# Editing an antibody against a DUF1488 protein, one side chain at a time

The target is a DUF1488 domain-containing protein from Stappiaceae, possibly just one domain of it: MALNFPNQSRSFDPGRQSIRFTGYDGVFEISVFVQVDLLRRVTDKPMSDETLCLAAFDGMRKKVEGHVSKAYSRRRGATLILTADDIK

The starting binder is an antibody Fv, made of heavy-chain and light-chain variable domains: VH: QVQLQQSGPRLVRPSQTLSLTCAISGDSPGVERTLYSWIRQSPSRGLEWLGRTSTSEYSKNEYAVSVKSRITVNPDTSRNQFTLQLNSVTPEDTALYYCARFEMDSIGELIIYWGQGTLVTVSS VL: QSALTQPASVSGSPGQSITISCTGTSSLIGLTDYVTWYQQHPDKAPKVLLYYVSNRASGVSSRFSGSKSGNTASLTISGLQAEDQADYHCSSLDGNIKLVFGGGTKLTVL

The site centers on target Tyr24 through Glu29, where hydrophobic Val27 and Phe28 lie between acidic Asp25 and Glu29. Around them sit the target's N-terminal residues, Arg20, and a loop carrying Arg76, Gly77 and Ala78.

Every structure here is computed, and every verdict on binding comes from a prediction rather than a measurement. Numbering runs sequentially along each chain, without an antibody scheme. Each trial edits the baseline, meaning the best design so far.

## 1. Heavy-chain Glu32Val

Q: In CDR-H1, Glu32 only grazes target Gly77. How does valine compare?

A: It outperforms the start in silico and becomes the baseline. Val32 brushes target Arg76 and Gly77, while heavy-chain Arg33 trades its hydrogen bond to target Tyr72 for one to the target Glu29 backbone. A compact, uncharged residue may sit more easily beside this target loop.

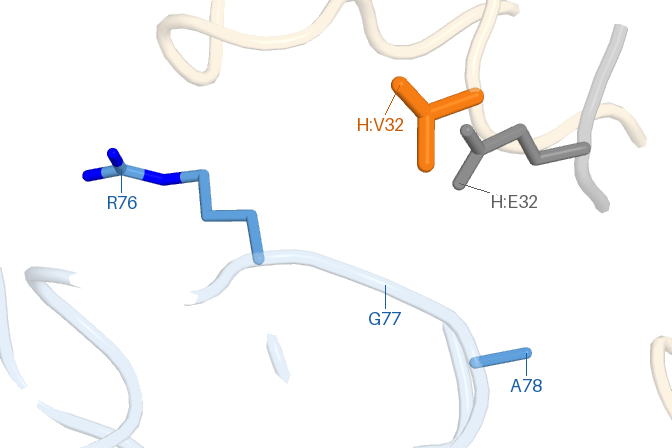
Heavy-chain Glu32Val, with the old side chain in gray, the new one in orange, and target Arg76, Gly77 and Ala78 in blue. The close-ups each come from a single predicted structure, whose polar contacts are dashed; the text counts only contacts that most of the models share.

## 2. Light-chain Gly95Trp

Q: Gly95 in CDR-L3 makes faint contact with target Pro6. What happens with tryptophan?

A: The variant underperforms in silico, so glycine stays. No reliable pose emerges, leaving the cause uncertain. The loop may lack room for a large ring, or may need glycine's backbone freedom.

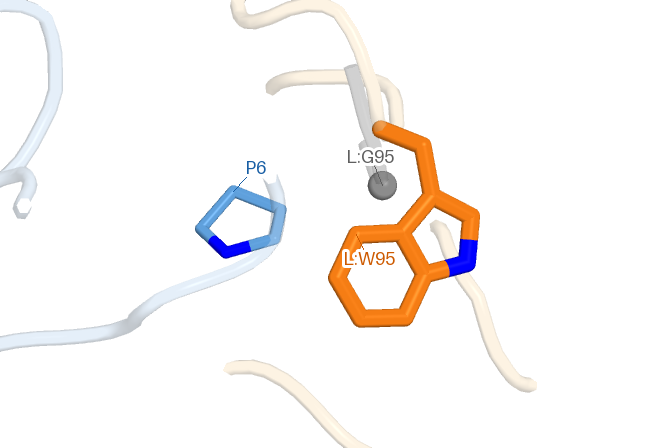
Light-chain Gly95Trp beside target Pro6.

## 3. Heavy-chain Tyr58Asn

Q: Tyr58 in CDR-H2 rests against target Arg20 and Phe33. How does the smaller asparagine fare?

A: Asparagine underperforms in silico and is dropped. It scarcely reaches target Arg20, and heavy-chain Ser56 loses its hydrogen bond to target Glu29. A short amide probably cannot replace the ring's broad packing surface.

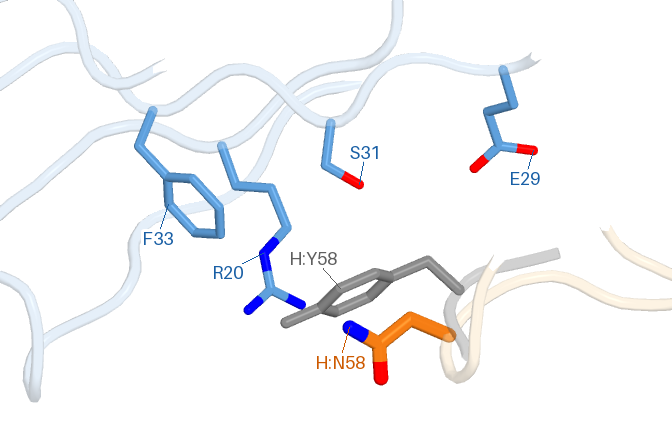
Heavy-chain Tyr58Asn with target Arg20, Glu29, Ser31 and Phe33.

## 4. Heavy-chain Arg33Leu

Q: Arg33 in CDR-H1 lies against target Phe28, Gly77 and Ala78 and hydrogen-bonds to the target Glu29 backbone. What does leucine do here?

A: In silico it outperforms the baseline, and the edit is carried forward. Leu33 keeps those packing partners and adds target Ile30, although the backbone bond goes, as does heavy-chain Ser56's bond to target Glu29. This largely nonpolar patch seems to reward hydrophobic fit over those polar links.

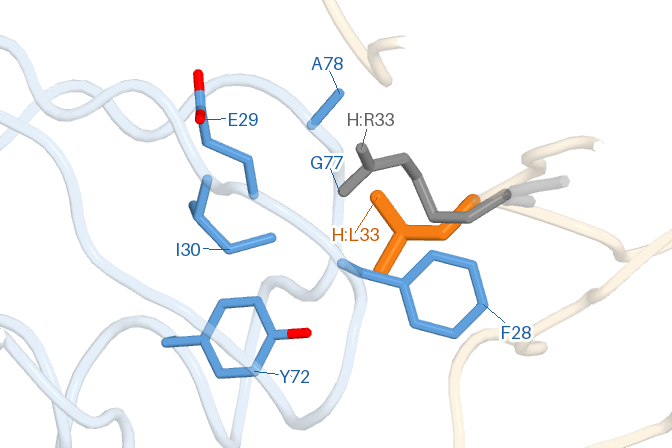
Heavy-chain Arg33Leu among target Phe28, Glu29, Ile30, Gly77 and Ala78.

## 5. Heavy-chain Ser59Asp

Q: Ser59 in CDR-H2 touches target Glu29 and hydrogen-bonds to it. What if it becomes an aspartate?

A: The two designs roughly tie in silico, and serine stays. Asp59 forms a salt bridge with target Arg20 but also sits near the negative charge of target Glu29. Attraction and repulsion plausibly cancel.

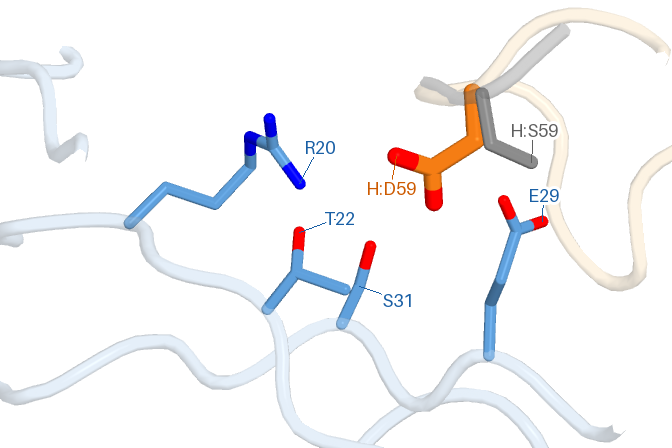
Heavy-chain Ser59Asp with target Arg20, Thr22, Glu29 and Ser31.

## 6. Heavy-chain Leu33Trp

Q: Leu33 nestles among target Phe28, Ile30, Gly77 and Ala78. How does a larger hydrophobic residue compare?

A: Tryptophan underperforms by a wide margin in silico, so leucine remains. Of those four partners, Trp33 keeps only Phe28 and Ala78. Hydrogen bonds from heavy-chain Thr55 to target Glu29 and from heavy-chain Ser106 to target Arg76 disappear, though light-chain Tyr34 gains one to target Asn4. The ring is probably too bulky to settle where leucine does.

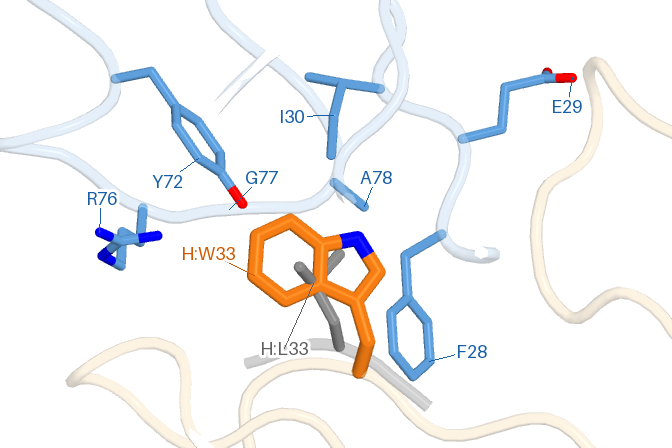
Heavy-chain Leu33Trp with target Phe28, Ile30 and the Arg76 to Ala78 loop.

## 7. Heavy-chain Leu110His

Q: Leu110 in CDR-H3 presses against target Phe28. What comes of placing histidine there?

A: The design underperforms heavily in silico and is set aside. There is no trustworthy pose to inspect, but a polar ring may be a poor substitute for leucine beside a phenylalanine.

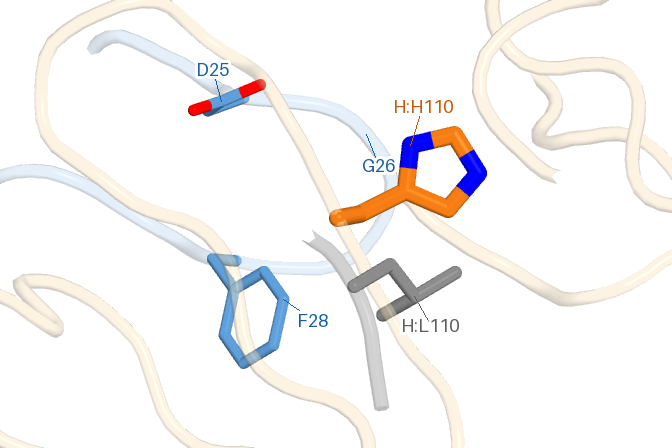
Heavy-chain Leu110His laid onto the earlier design's pose, near target Asp25, Gly26 and Phe28.

## 8. Heavy-chain Val32Tyr

Q: Val32 now leans on target Arg76. How does tyrosine fare in its place?

A: It underperforms in silico, and valine is kept. Tyr32 hydrogen-bonds to target Tyr72 and Arg76 and packs against target Arg76 and Gly77. Meanwhile, heavy-chain Leu33, Thr55 and Met104 lose contacts with target Gly77, Glu29 and Asp25, respectively. The larger residue appears to gain its contacts at its neighbors' expense.

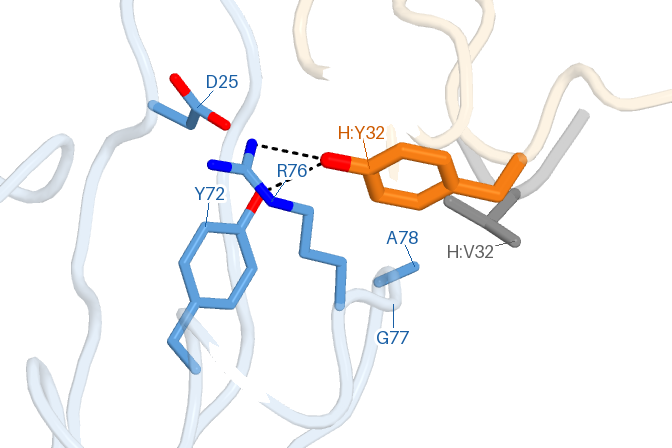
Heavy-chain Val32Tyr with target Asp25, Tyr72, Arg76 and Gly77.

## 9. Heavy-chain Thr55Ser

Q: Thr55 in CDR-H2 contacts target Phe28 and hydrogen-bonds to the target Glu29 backbone. What happens with serine, which has the hydroxyl without the methyl?

A: Serine underperforms sharply in silico, leaving the baseline unchanged. The pose is too uncertain to read. Threonine's branched shape may both supply packing and hold the hydroxyl in position.

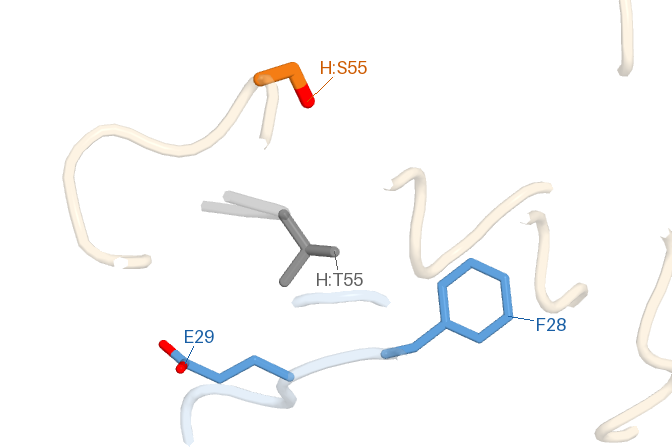
Heavy-chain Thr55Ser laid onto the earlier design's pose, beside target Phe28 and Glu29.

## 10. Heavy-chain Glu103Asp

Q: Glu103 in CDR-H3 just skims target Phe28. What does shortening it by one carbon do?

A: The shorter acid underperforms in silico, so glutamate stays. Asp103 makes the same marginal contact, and the interface offers no clear explanation.

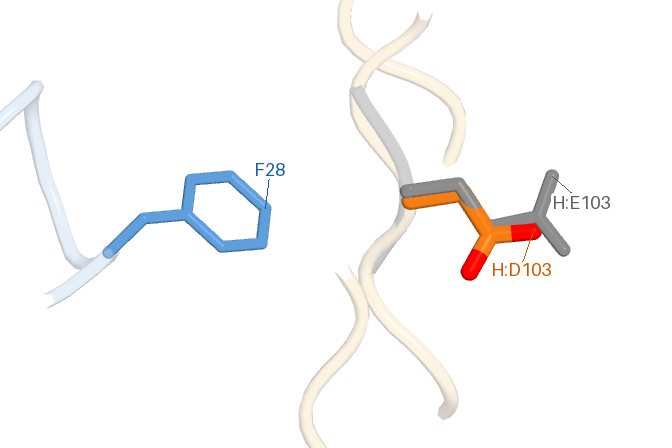
Heavy-chain Glu103Asp near target Phe28.

## 11. Heavy-chain Phe102Met

Q: Phe102 in CDR-H3 sits against target Phe28. How does flexible methionine compare?

A: In silico, methionine underperforms and is not kept. It only brushes target Val27 and Phe28, and heavy-chain Thr55 loses its bond to the target Glu29 backbone. A rigid aromatic ring likely fills this space better.

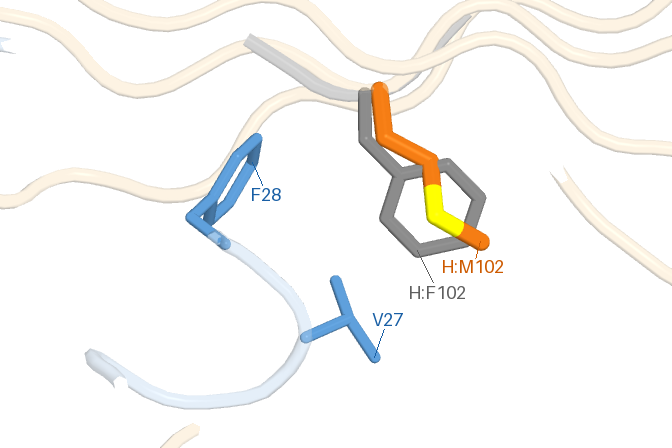
Heavy-chain Phe102Met with target Val27 and Phe28.

## 12. Heavy-chain Ile107Gly

Q: Ile107 in CDR-H3 has a glancing contact with target Arg76. What follows from removing its side chain?

A: Glycine outperforms isoleucine in silico and joins the baseline. Contact with target Arg76 stays minimal, and heavy-chain Glu62 now lies near the like-charged target Glu29, so the contacts do not explain the gain. Extra loop flexibility is one possibility.

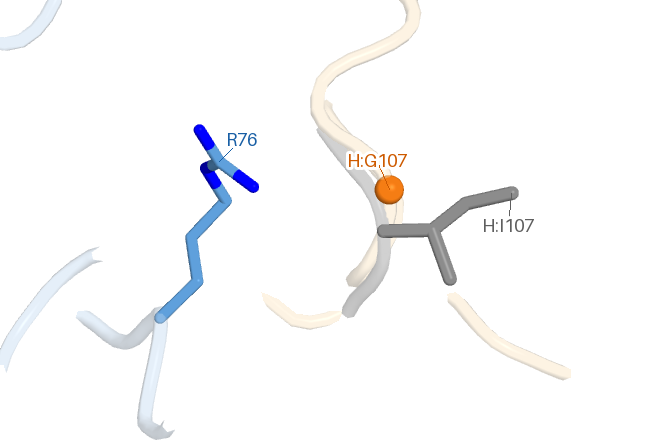
Heavy-chain Ile107Gly near target Arg76.

## 13. Heavy-chain Leu35Asp

Q: Leu35 in CDR-H1 packs against target Val27 and Phe28. What does aspartate do there?

A: It underperforms severely in silico, and leucine stays. Asp35 touches the same pair, but heavy-chain Thr55 loses its hold on target Phe28 and Glu29, and heavy-chain Tyr58 loses a hydrogen bond to target Arg16. A few contacts form elsewhere, yet burying a charge against nonpolar side chains probably costs much more.

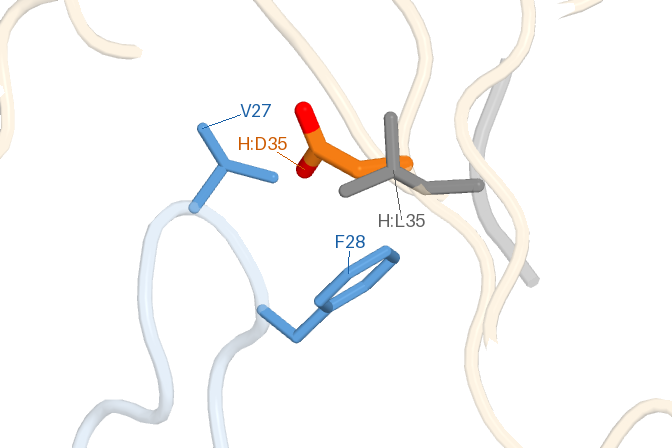
Heavy-chain Leu35Asp with target Val27 and Phe28.

## 14. Heavy-chain Thr55Met

Q: Thr55 still meets target Phe28 and bonds to the target Glu29 backbone. How does the longer, nonpolar methionine fare?

A: This edit underperforms in silico and is dropped. Met55 finds no stable partner on the target, and nearby contacts shift: heavy-chain Tyr58 leaves target Ser31, while heavy-chain Ser59 swaps packing for a hydrogen bond with target Glu29. The position seems to suit threonine's short, branched shape and hydroxyl.

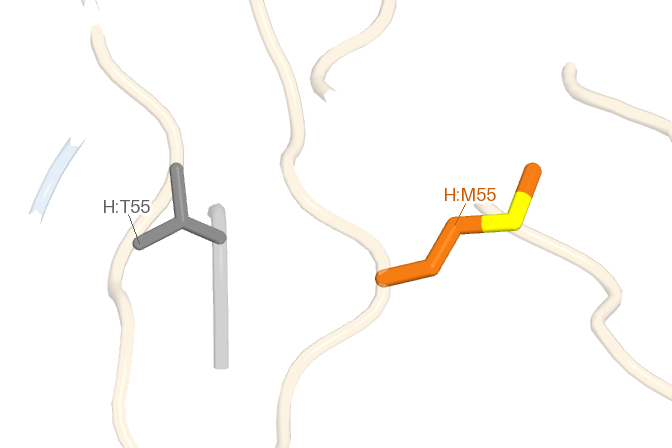
Heavy-chain Thr55Met, with the old binder laid onto the new pose and no target residue close enough to draw.

## 15. Heavy-chain Leu35Phe

Q: With Leu35 lying against target Val27 and Phe28, what difference does an aromatic ring make?

A: Phenylalanine underperforms in silico, so the baseline holds. It reaches both residues, and light-chain Tyr52 gains packing with target Gly26, but heavy-chain Thr55 and Ser59 stop packing against target Phe28 and Glu29, respectively. The added bulk may nudge CDR-H2 aside.

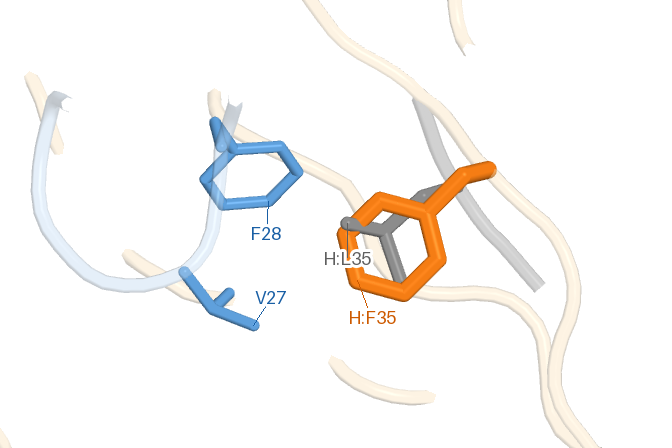
Heavy-chain Leu35Phe with target Val27 and Phe28.

## 16. Heavy-chain Tyr58Lys

Q: Tyr58 now packs against target Ser31 and Phe33, hydrogen-bonds to target Arg16, and bonds to target Arg20 through its own backbone. What happens with lysine?

A: Lysine underperforms in silico, and tyrosine stays. Lys58 retains only a slight touch on target Arg20. Losing the ring probably hurts, as with asparagine, and a positive charge near two arginines may add to the cost.

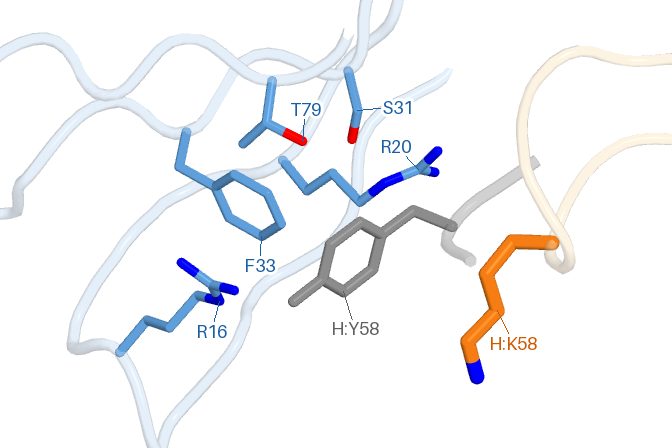
Heavy-chain Tyr58Lys with target Arg16, Arg20, Ser31 and Phe33.

## What this target wants from a binder

The best design carries heavy-chain Glu32Val/Arg33Leu/Ile107Gly. It far outperforms the start in silico, with moderate confidence in its predicted interface.

Its sequence is: VH: QVQLQQSGPRLVRPSQTLSLTCAISGDSPGVVLTLYSWIRQSPSRGLEWLGRTSTSEYSKNEYAVSVKSRITVNPDTSRNQFTLQLNSVTPEDTALYYCARFEMDSGGELIIYWGQGTLVTVSS VL: QSALTQPASVSGSPGQSITISCTGTSSLIGLTDYVTWYQQHPDKAPKVLLYYVSNRASGVSSRFSGSKSGNTASLTISGLQAEDQADYHCSSLDGNIKLVFGGGTKLTVL

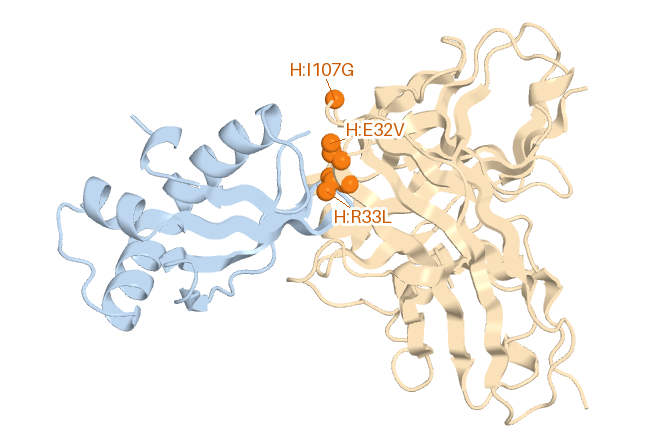
The final complex, with the target in pale blue, the binder in pale orange, and side chains that differ from the start as orange spheres.

The predictions favor a close-fitting hydrophobic cradle around target Val27 and Phe28. Heavy-chain Leu33, Leu35, Phe102 and Leu110 each beat every alternative tried: leucine suits three of these spots, and an aromatic ring the other. Heavy-chain Met104 and light-chain Leu93 and Ile97 complete the cradle, while light-chain Tyr34 and Tyr52 hydrogen-bond to target Asn4 and Asp25, though none of these five is tested.

Beside that core, the predictions favor threonine at heavy-chain 55, which pairs packing with a bond to the target backbone, and tyrosine at heavy-chain 58, which spreads across target Ser31 and Phe33. Near target Arg76 they prefer small, uncharged residues: valine at heavy-chain 32 and glycine at 107. They also favor keeping light-chain Gly95 and heavy-chain Glu103, for less clear reasons.

By these predictions, the things to avoid are charged or polar replacements for the cradle's leucines, large rings where leucine or valine already fits, and the loss of an aromatic residue that packs well. A new hydrogen bond or salt bridge brings no predicted gain here when it comes with displaced neighbors or a nearby like charge.